Fitting a nanobody to a T9SS type A sorting domain

An exposed β-strand edge poses a double chemical problem: its backbone needs aligned hydrogen-bond partners, while the hydrophobic and charged side chains around it need complementary neighbors. The target here, a T9SS type A sorting domain-containing protein from Bacteroidota, presented such a site. Every structure and every verdict on binding below came from computation, not measurement.

Target sequence: MSSDTLYITNKTNGPLHAVISDKVTGSNVMTCELQPGPNEIAITALNSGAYMFCLSDDNNDIFYQQKIIRD

Starting nanobody: QVQLQESGGGLVQAGGSLRLSCAASGGTYINVMMGWFRQAPGKEREFVAASILLGGSTYYADSVRGRFTISRDNAKNTVYLEMNSLKPEDTAVYYCAALVVEPIGRRDFDVELFWGQGTQVTVSS

The predicted pose of the binder on its target:
């Protein structure tokens, strides 16, 4: 069942940086740090629309991105 | 399962060059970053170089900057480390590492680091 939450298990030994940005404007709307182990990112406060979820390293270089749609 | 296969290690004289290769295979995943670490006898494993798939950014430890070049072939899921101007202090076991994203569900995924078995590089003076 779809939910208003992203579930990310960080199986590395260090934190990962997550950013959600509005796909139309490019503005960062959420940031958080994903500690090792299971992480939950609630997106219930985001307005309806298209967003880009990004993971970056300590140098702020994005190494993974995924489109998400908030209904 | 992600499997990393390293090759290209060996014995070389100081000032010489070697090229390491590491191919990733197995499983369904997105290989988002590959790189190299090394461990000299009696020392902790240390970062050497990494290459990010998205955008092509590369990183180097200060001790190898300007001498080593990391590159990759995305079609082969392979990373290379071109090592020039080698010094005896570069002697170590070199480990390939891959950071992967494995989808579990639509909004559920794992991020995991996998390691190769290592390849010995020995630089004689």
């Amino acid at each position: 069942m779809s939910s208003d939450t992203l579930y990310i298990t960080n199986k590395t030994n260090g934190p990962l940086h997550a950013v959600i940005s509005d796909k139309v404007t490019g503005s960062n709307v959420m940031t958080c740090e994903l500690q090792p182990g299971p992480n939950e990112i609630a997106i219930t406060a985001l307005n309806s629309g298209a967003y880009m979820f990004c993971l970056s390293d300590d140098n702020n270089d994005i190494f993974y991105q995924q489109k998400i749609i908030r209904d | 399962q992600v499997q990393l296969q390293e090759s290209g290690g060996g014995l070389v004289q100081a000032g010489g060059s070697l090229r390491l290769s590491c191919a990733a295979s197995g499983g369904t995943y997105i290989n988002v970053m590959m790189g190299w670490f090394r461990q000299a006898p009696g020392k902790e494993r240390e970062f050497v170089a990494a290459s990010i798939l998205l955008g092509g950014s590369t990183y180097y430890a200060d001790s190898v900057r300007g001498r080593f070049t990391i590159s990759r072939d995305n079609a082969k899921n392979t990373v290379y480390l071109e090592m020039n101007s080698l010094k005896p202090e570069d002697t170590a076991v070199y480990y390939c590492a891959a950071l992967v994203v494995e989808p579990i569900g639509r909004r559920d995924f794992d991020v995991e680091l996998f390691w190769g078995q290592g390849t010995q590089v020995t630089v004689s003076s």

Numbering runs sequentially along each chain, not by an antibody scheme. Initially, the binder's CDR3 paired with the target backbone from Tyr7 to Lys11, while side chains from all three CDR loops gathered around target Phe63. Each variant was made from, and compared with, the best binder so far, called the reference. Mutations were carried forward only when a variant became the reference.

Valine 32 to phenylalanine in CDR1, with valine 111 to serine in CDR3, sent computed binding sharply down. Val32 had touched target Phe63 and Tyr64, and Val111 target Leu16. No reliable complex was predicted, so crowding at 32 and lost hydrophobic contact at 111 remained conjectures.

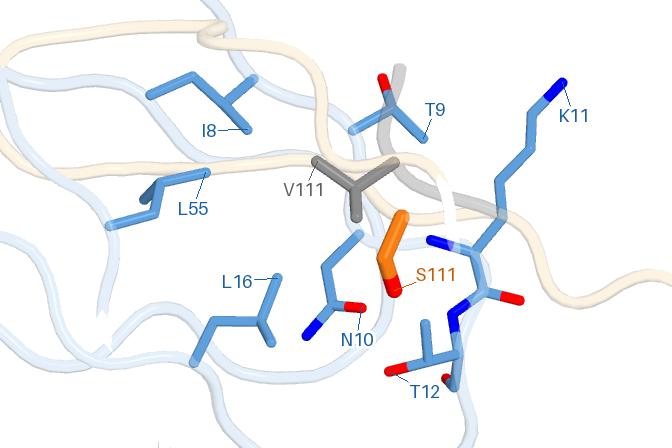
Valine 111 to serine, overlaid on the reference pose near target Thr9, Lys11 and Leu16, with the old side chain gray, the new orange and target residues blue. Each close-up shows one of several predicted models, with close polar atoms joined by dashes; the text follows the consensus of the predictions, so the two can differ.

Serine 57 to phenylalanine and tyrosine 59 to phenylalanine, both in CDR2, were computed to be unfavorable. Position 57 made no lasting contact either way. Phe59 still lay against target Asp61 but lacked the hydroxyl for tyrosine's hydrogen bond, a plausible source of the loss.

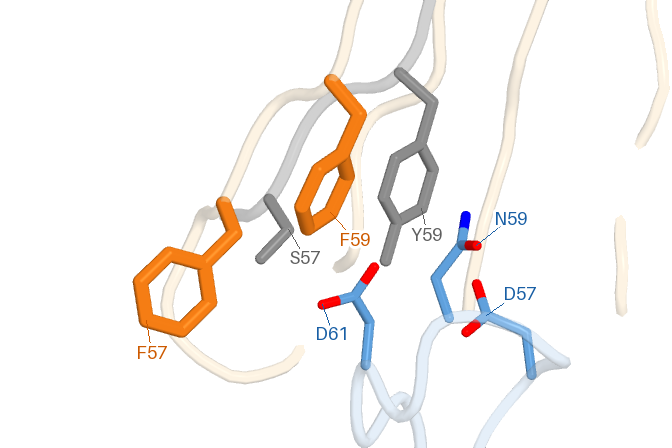
Tyrosine 59 to phenylalanine and serine 57 to phenylalanine, with target Asp57, Asn59 and Asp61.

With leucine 99 to phenylalanine in CDR3, the nanobody was expected to be a much weaker binder. Leu99 had rested on target Phe63, and the variant could not be placed with confidence. The rigid ring probably did not fit leucine's space.

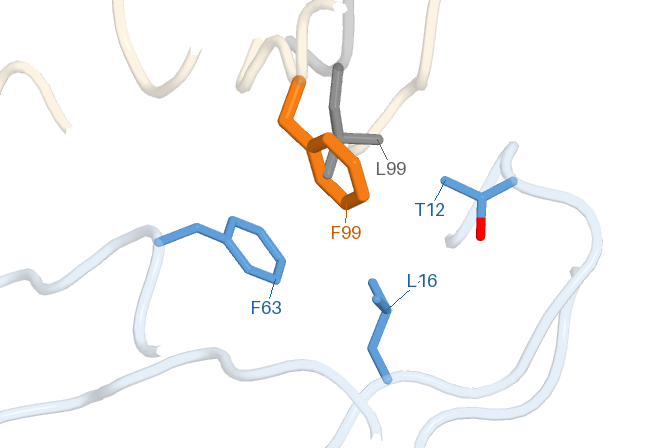
Leucine 99 to phenylalanine, with target Thr12, Leu16 and Phe63.

Phenylalanine 109 to glycine, aspartate 110 to glutamate and valine 111 to isoleucine raised computed binding, and this CDR3 variant became the reference. Gly109 kept the backbone pairing but gave up the ring's contacts with target Ile8, Phe53 and Tyr64. Glu110 preserved the salt bridge to target Lys11, and the larger Ile111 reached target Ile8 and Leu55 as well as Leu16. Binder Ile104 gained contact with target Leu6 and Ile8, perhaps using room vacated by the ring. No single mutation could be credited.

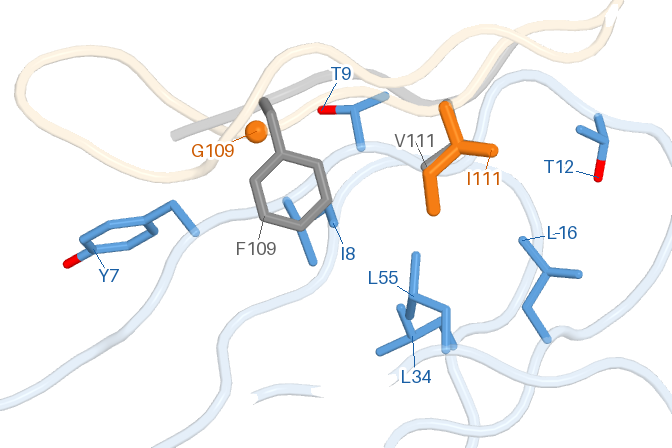
Valine 111 to isoleucine and phenylalanine 109 to glycine, with target Tyr7, Ile8, Leu16 and Leu55.

Isoleucine 30 to aspartate, tyrosine 59 to serine and isoleucine 104 to arginine, one in each CDR, were computed to be strongly unfavorable. Asp30 still touched target Tyr64, but Ser59 lost the hydrogen bond to target Asp61. Arg104 abandoned target Leu6, Ile8 and Phe53 and a backbone hydrogen bond to Gln66, suggesting that charge suited this hydrophobic patch poorly.

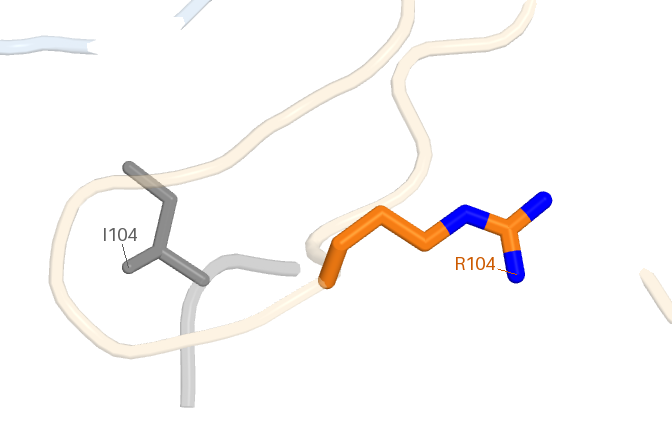
Isoleucine 104 to arginine, with the reference overlaid on the new pose and no target residue near enough to draw.

After leucine 54 to valine in CDR2, glutamate 110 to tyrosine and isoleucine 111 to histidine, computed binding fell steeply. No dependable pose emerged. Leu54 had spanned target Ile62 through Gln65, so shortening it may have compounded the loss of the charge facing target Lys11 and of the aliphatic group facing Leu16.

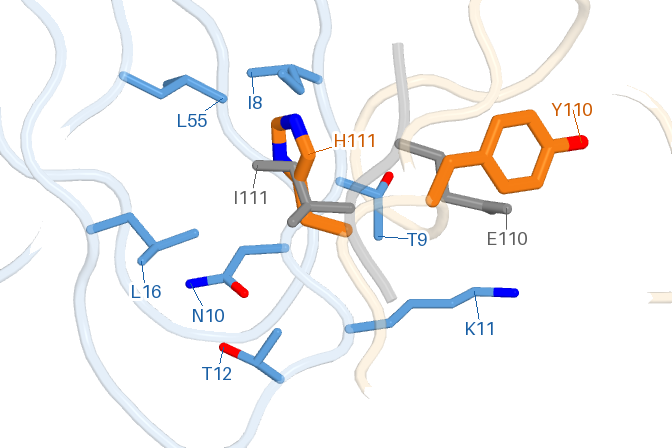
Isoleucine 111 to histidine and glutamate 110 to tyrosine, overlaid on the reference pose near target Ile8, Lys11 and Leu16.

Isoleucine 52 to leucine in CDR2, with isoleucine 104 to aspartate and aspartate 108 to asparagine in CDR3, was expected to give a far weaker binder. The original residues had contacted target Phe63, the Leu6 patch and Tyr7, respectively. The cost of burying a carboxylate at 104 was a reasonable suspect, but the complex was too uncertain to tell.

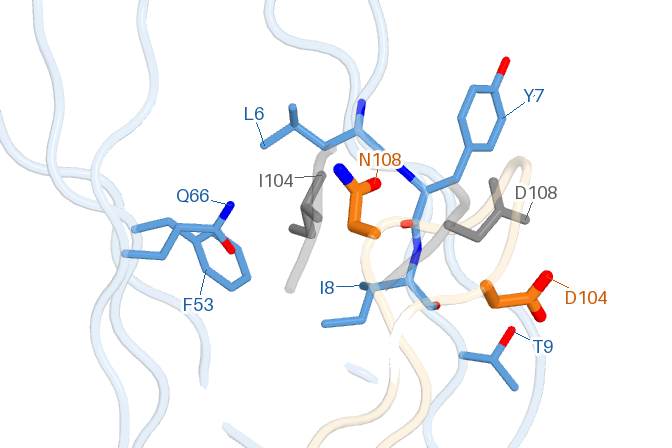
Isoleucine 104 to aspartate and aspartate 108 to asparagine, overlaid on the reference pose near target Leu6, Tyr7 and Phe53.

Isoleucine 104 to leucine and glycine 109 to isoleucine lowered computed binding. Ile109 kept the strand pairing and touched target Ile8, but binder Ile111 lost that contact and Leu104 had no steady partner. These side chains may have competed for the same surface.

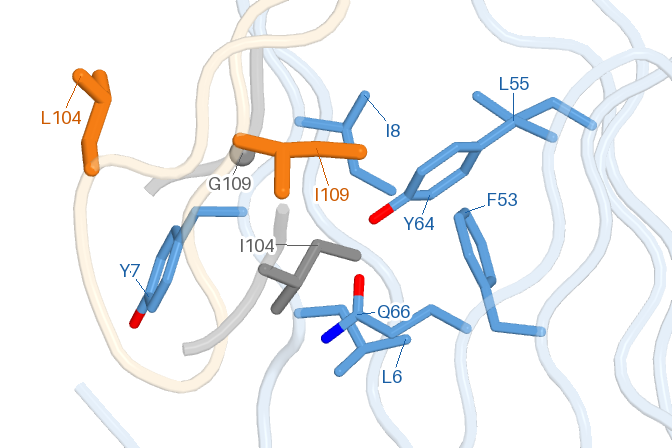
Glycine 109 to isoleucine and isoleucine 104 to leucine, with target Leu6, Ile8 and Phe53.

Proline 103 to methionine and isoleucine 104 to histidine were computed to be highly unfavorable. Position 103 only grazed target Tyr64 before and after, whereas the more polar His104 kept none of isoleucine's contacts. Removing proline may also have loosened CDR3.

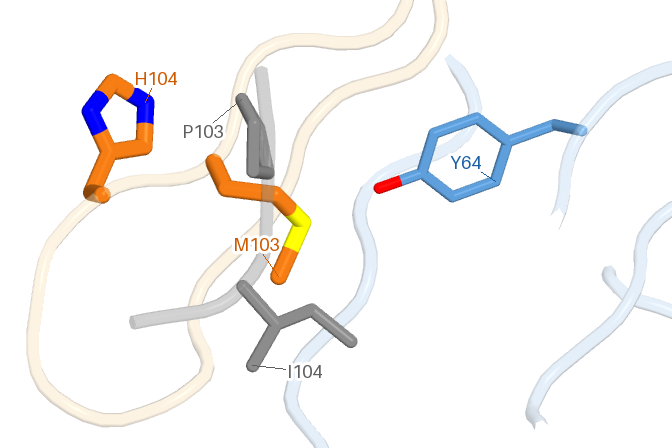
Isoleucine 104 to histidine and proline 103 to methionine near target Tyr64, with the reference overlaid on the new pose.

With isoleucine 52 to phenylalanine and aspartate 108 to tyrosine, computed binding dropped substantially. Phe52 still met target Phe63, and Tyr108 touched target Met1 as well as Tyr7. However, binder Leu54 lost target Tyr64 and Gln65, and binder Tyr59 lost its hydrogen bond, as though added bulk had displaced CDR2.

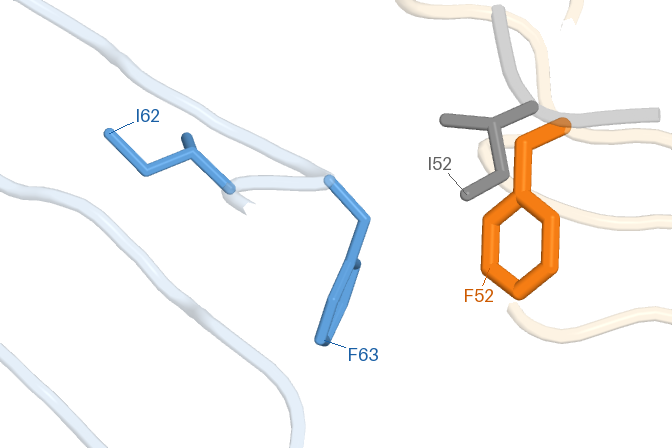
Isoleucine 52 to phenylalanine, with target Ile62 and Phe63.

The variant combining isoleucine 104 to leucine, glutamate 110 to aspartate and isoleucine 111 to valine was expected to be a much weaker binder. The salt bridge to target Lys11 survived, but Leu104 missed target Ile8 and Val111 missed target Leu55. Conserving chemical class was apparently insufficient where branching and reach mattered.

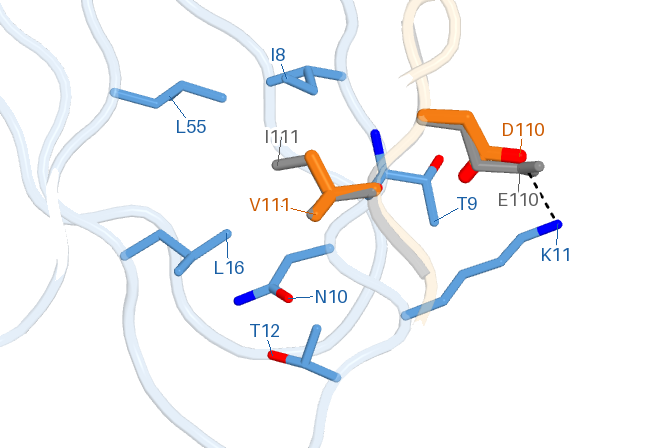
Isoleucine 111 to valine and glutamate 110 to aspartate, with target Ile8, Lys11, Leu16 and Leu55.

Tyrosine 59 to arginine and glutamate 102 to arginine were computed to be favorable, giving a new reference. Where tyrosine had hydrogen-bonded to target Asp61, the positively charged Arg59 formed salt bridges with both Asp57 and Asp61. Position 102 in CDR3 had no stable contact in either form, so Arg59 was the likelier contributor, although it was not tested alone.

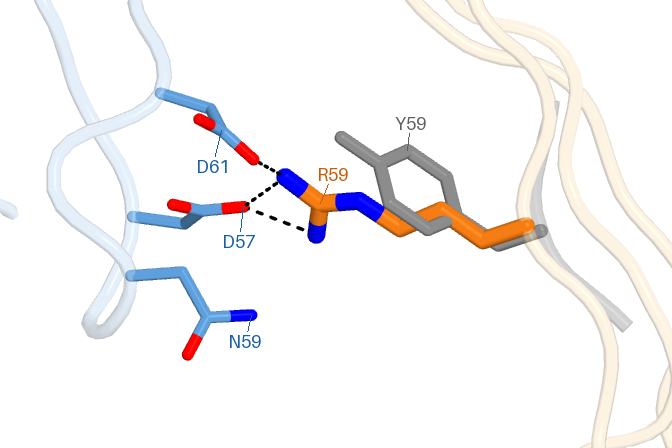
Tyrosine 59 to arginine, with target Asp57, Asn59 and Asp61.

Arginine 107 to glycine in CDR3 brought computed binding down. Arg107 had no persistent contact in the reference, and Gly107 merely brushed target Leu6, Ile8, Gln66 and Ile68. The contacts did not explain the decline; greater loop flexibility was one possibility.

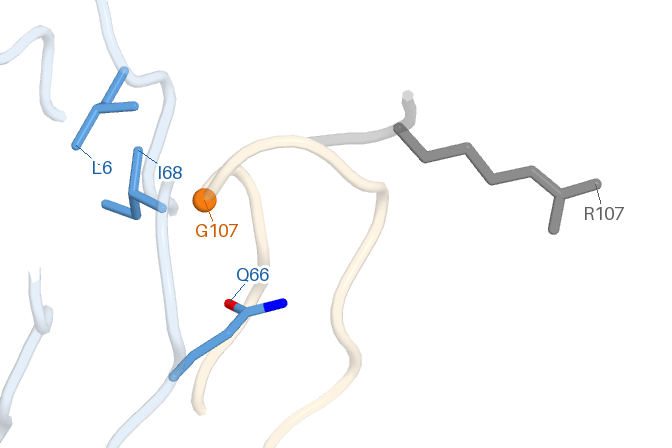
Arginine 107 to glycine near target Leu6, Gln66 and Ile68, with the reference overlaid on the new pose.

Glycine 55 to threonine in CDR2, isoleucine 104 to leucine and arginine 107 to glycine were expected to make a weaker binder. Thr55 skimmed target Ile62, and Gly107 gained a backbone hydrogen bond to target Gln66. Leu104, however, disengaged, and binder Ile111 lost target Ile8, losses that probably outweighed those additions.

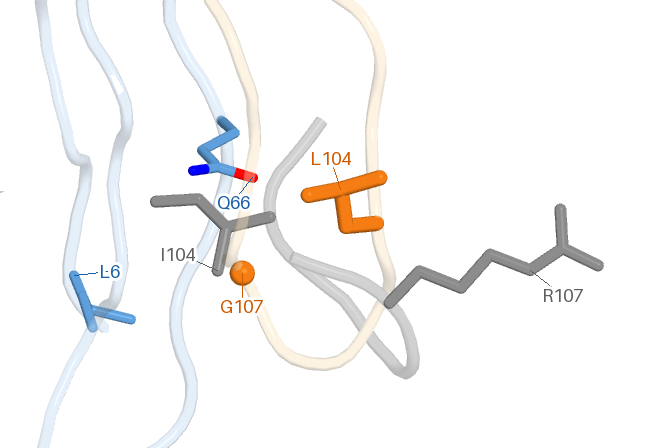
Isoleucine 104 to leucine and arginine 107 to glycine near target Leu6 and Gln66, with the reference overlaid on the new pose.

On mutation of asparagine 31 to proline in CDR1, computed binding went up, and the variant became the reference. Neither residue steadily contacted the target. Elsewhere, binder Glu112 gained a salt bridge to target Lys11, while binder Val32 lost target Tyr64. Proline may have acted indirectly by restricting the loop's shape.

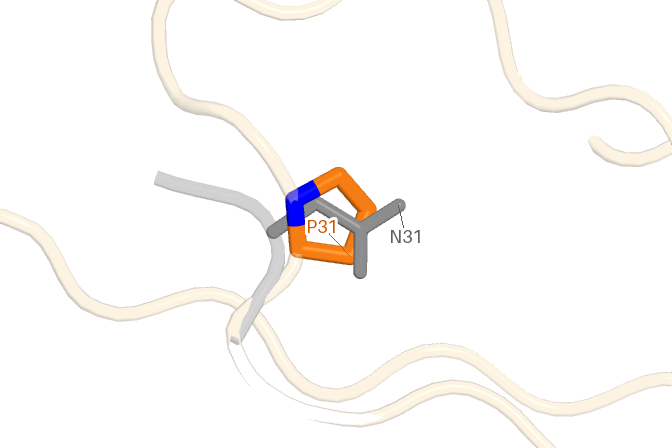
Asparagine 31 to proline, with no target residue near enough to draw.

Proline 103 to alanine, glycine 109 to proline and isoleucine 111 to proline were computed to be very unfavorable. Position 103 stayed peripheral. Pro109 lost the backbone bonds to target Tyr7 and Thr9, and Pro111 kept only the one to target Lys11. Proline has no amide hydrogen to donate, which probably helped undo the pairing.

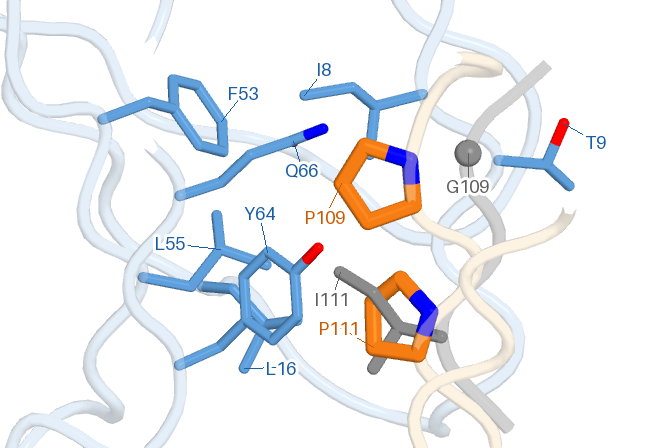
Isoleucine 111 to proline and glycine 109 to proline, with target Ile8, Thr9, Leu16 and Tyr64.

Isoleucine 52 to serine, leucine 54 to valine and glycine 109 to threonine greatly reduced computed binding. Thr109 maintained the strand pairing, but the smaller Ser52 and Val54 scarcely reached target Phe63. Binder Ile104 also lost target Leu6 and Ile8, so poorer packing in both regions may have contributed.

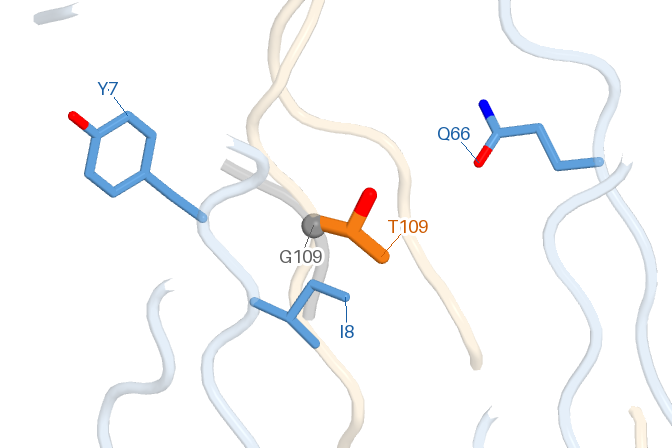
Glycine 109 to threonine, with target Tyr7, Ile8 and Gln66.

The best design overall carried Pro31, Arg59, Arg102, Gly109, Glu110 and Ile111. Its interface was confidently modelled, and it was expected to be a far stronger binder than the starting nanobody.

Final nanobody: QVQLQESGGGLVQAGGSLRLSCAASGGTYIPVMMGWFRQAPGKEREFVAASILLGGSTRYADSVRGRFTISRDNAKNTVYLEMNSLKPEDTAVYYCAALVVRPIGRRDGEIELFWGQGTQVTVSS

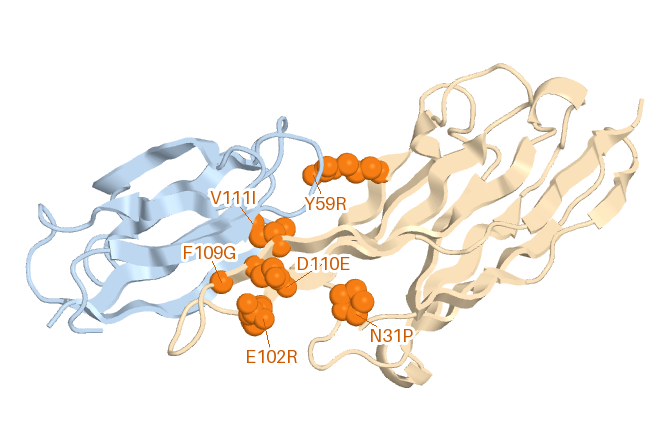
The final complex, with the target pale blue, the binder pale orange and side chains that differ from the start as orange spheres.

The predictions favored a binder that paired its backbone at 109 and 111 with target Tyr7, Thr9 and Lys11, using glycine at 109 and isoleucines at 104 and 111 to cover the hydrophobic surface around target Ile8. They favored keeping medium-sized nonpolar side chains at binder positions 32, 33, 52, 54 and 99 around target Phe63. The preferred charges were complementary: binder Arg59 facing target Asp57 and Asp61, and binder Glu110 and Glu112 facing target Lys11. Pro31 and Arg107 were preferred despite lacking steady contacts. On evidence drawn largely from combined mutations, the changes to avoid were aromatic bulk or shortened side chains around target Phe63, replacement of either isoleucine at 104 or 111, and proline within the paired strand.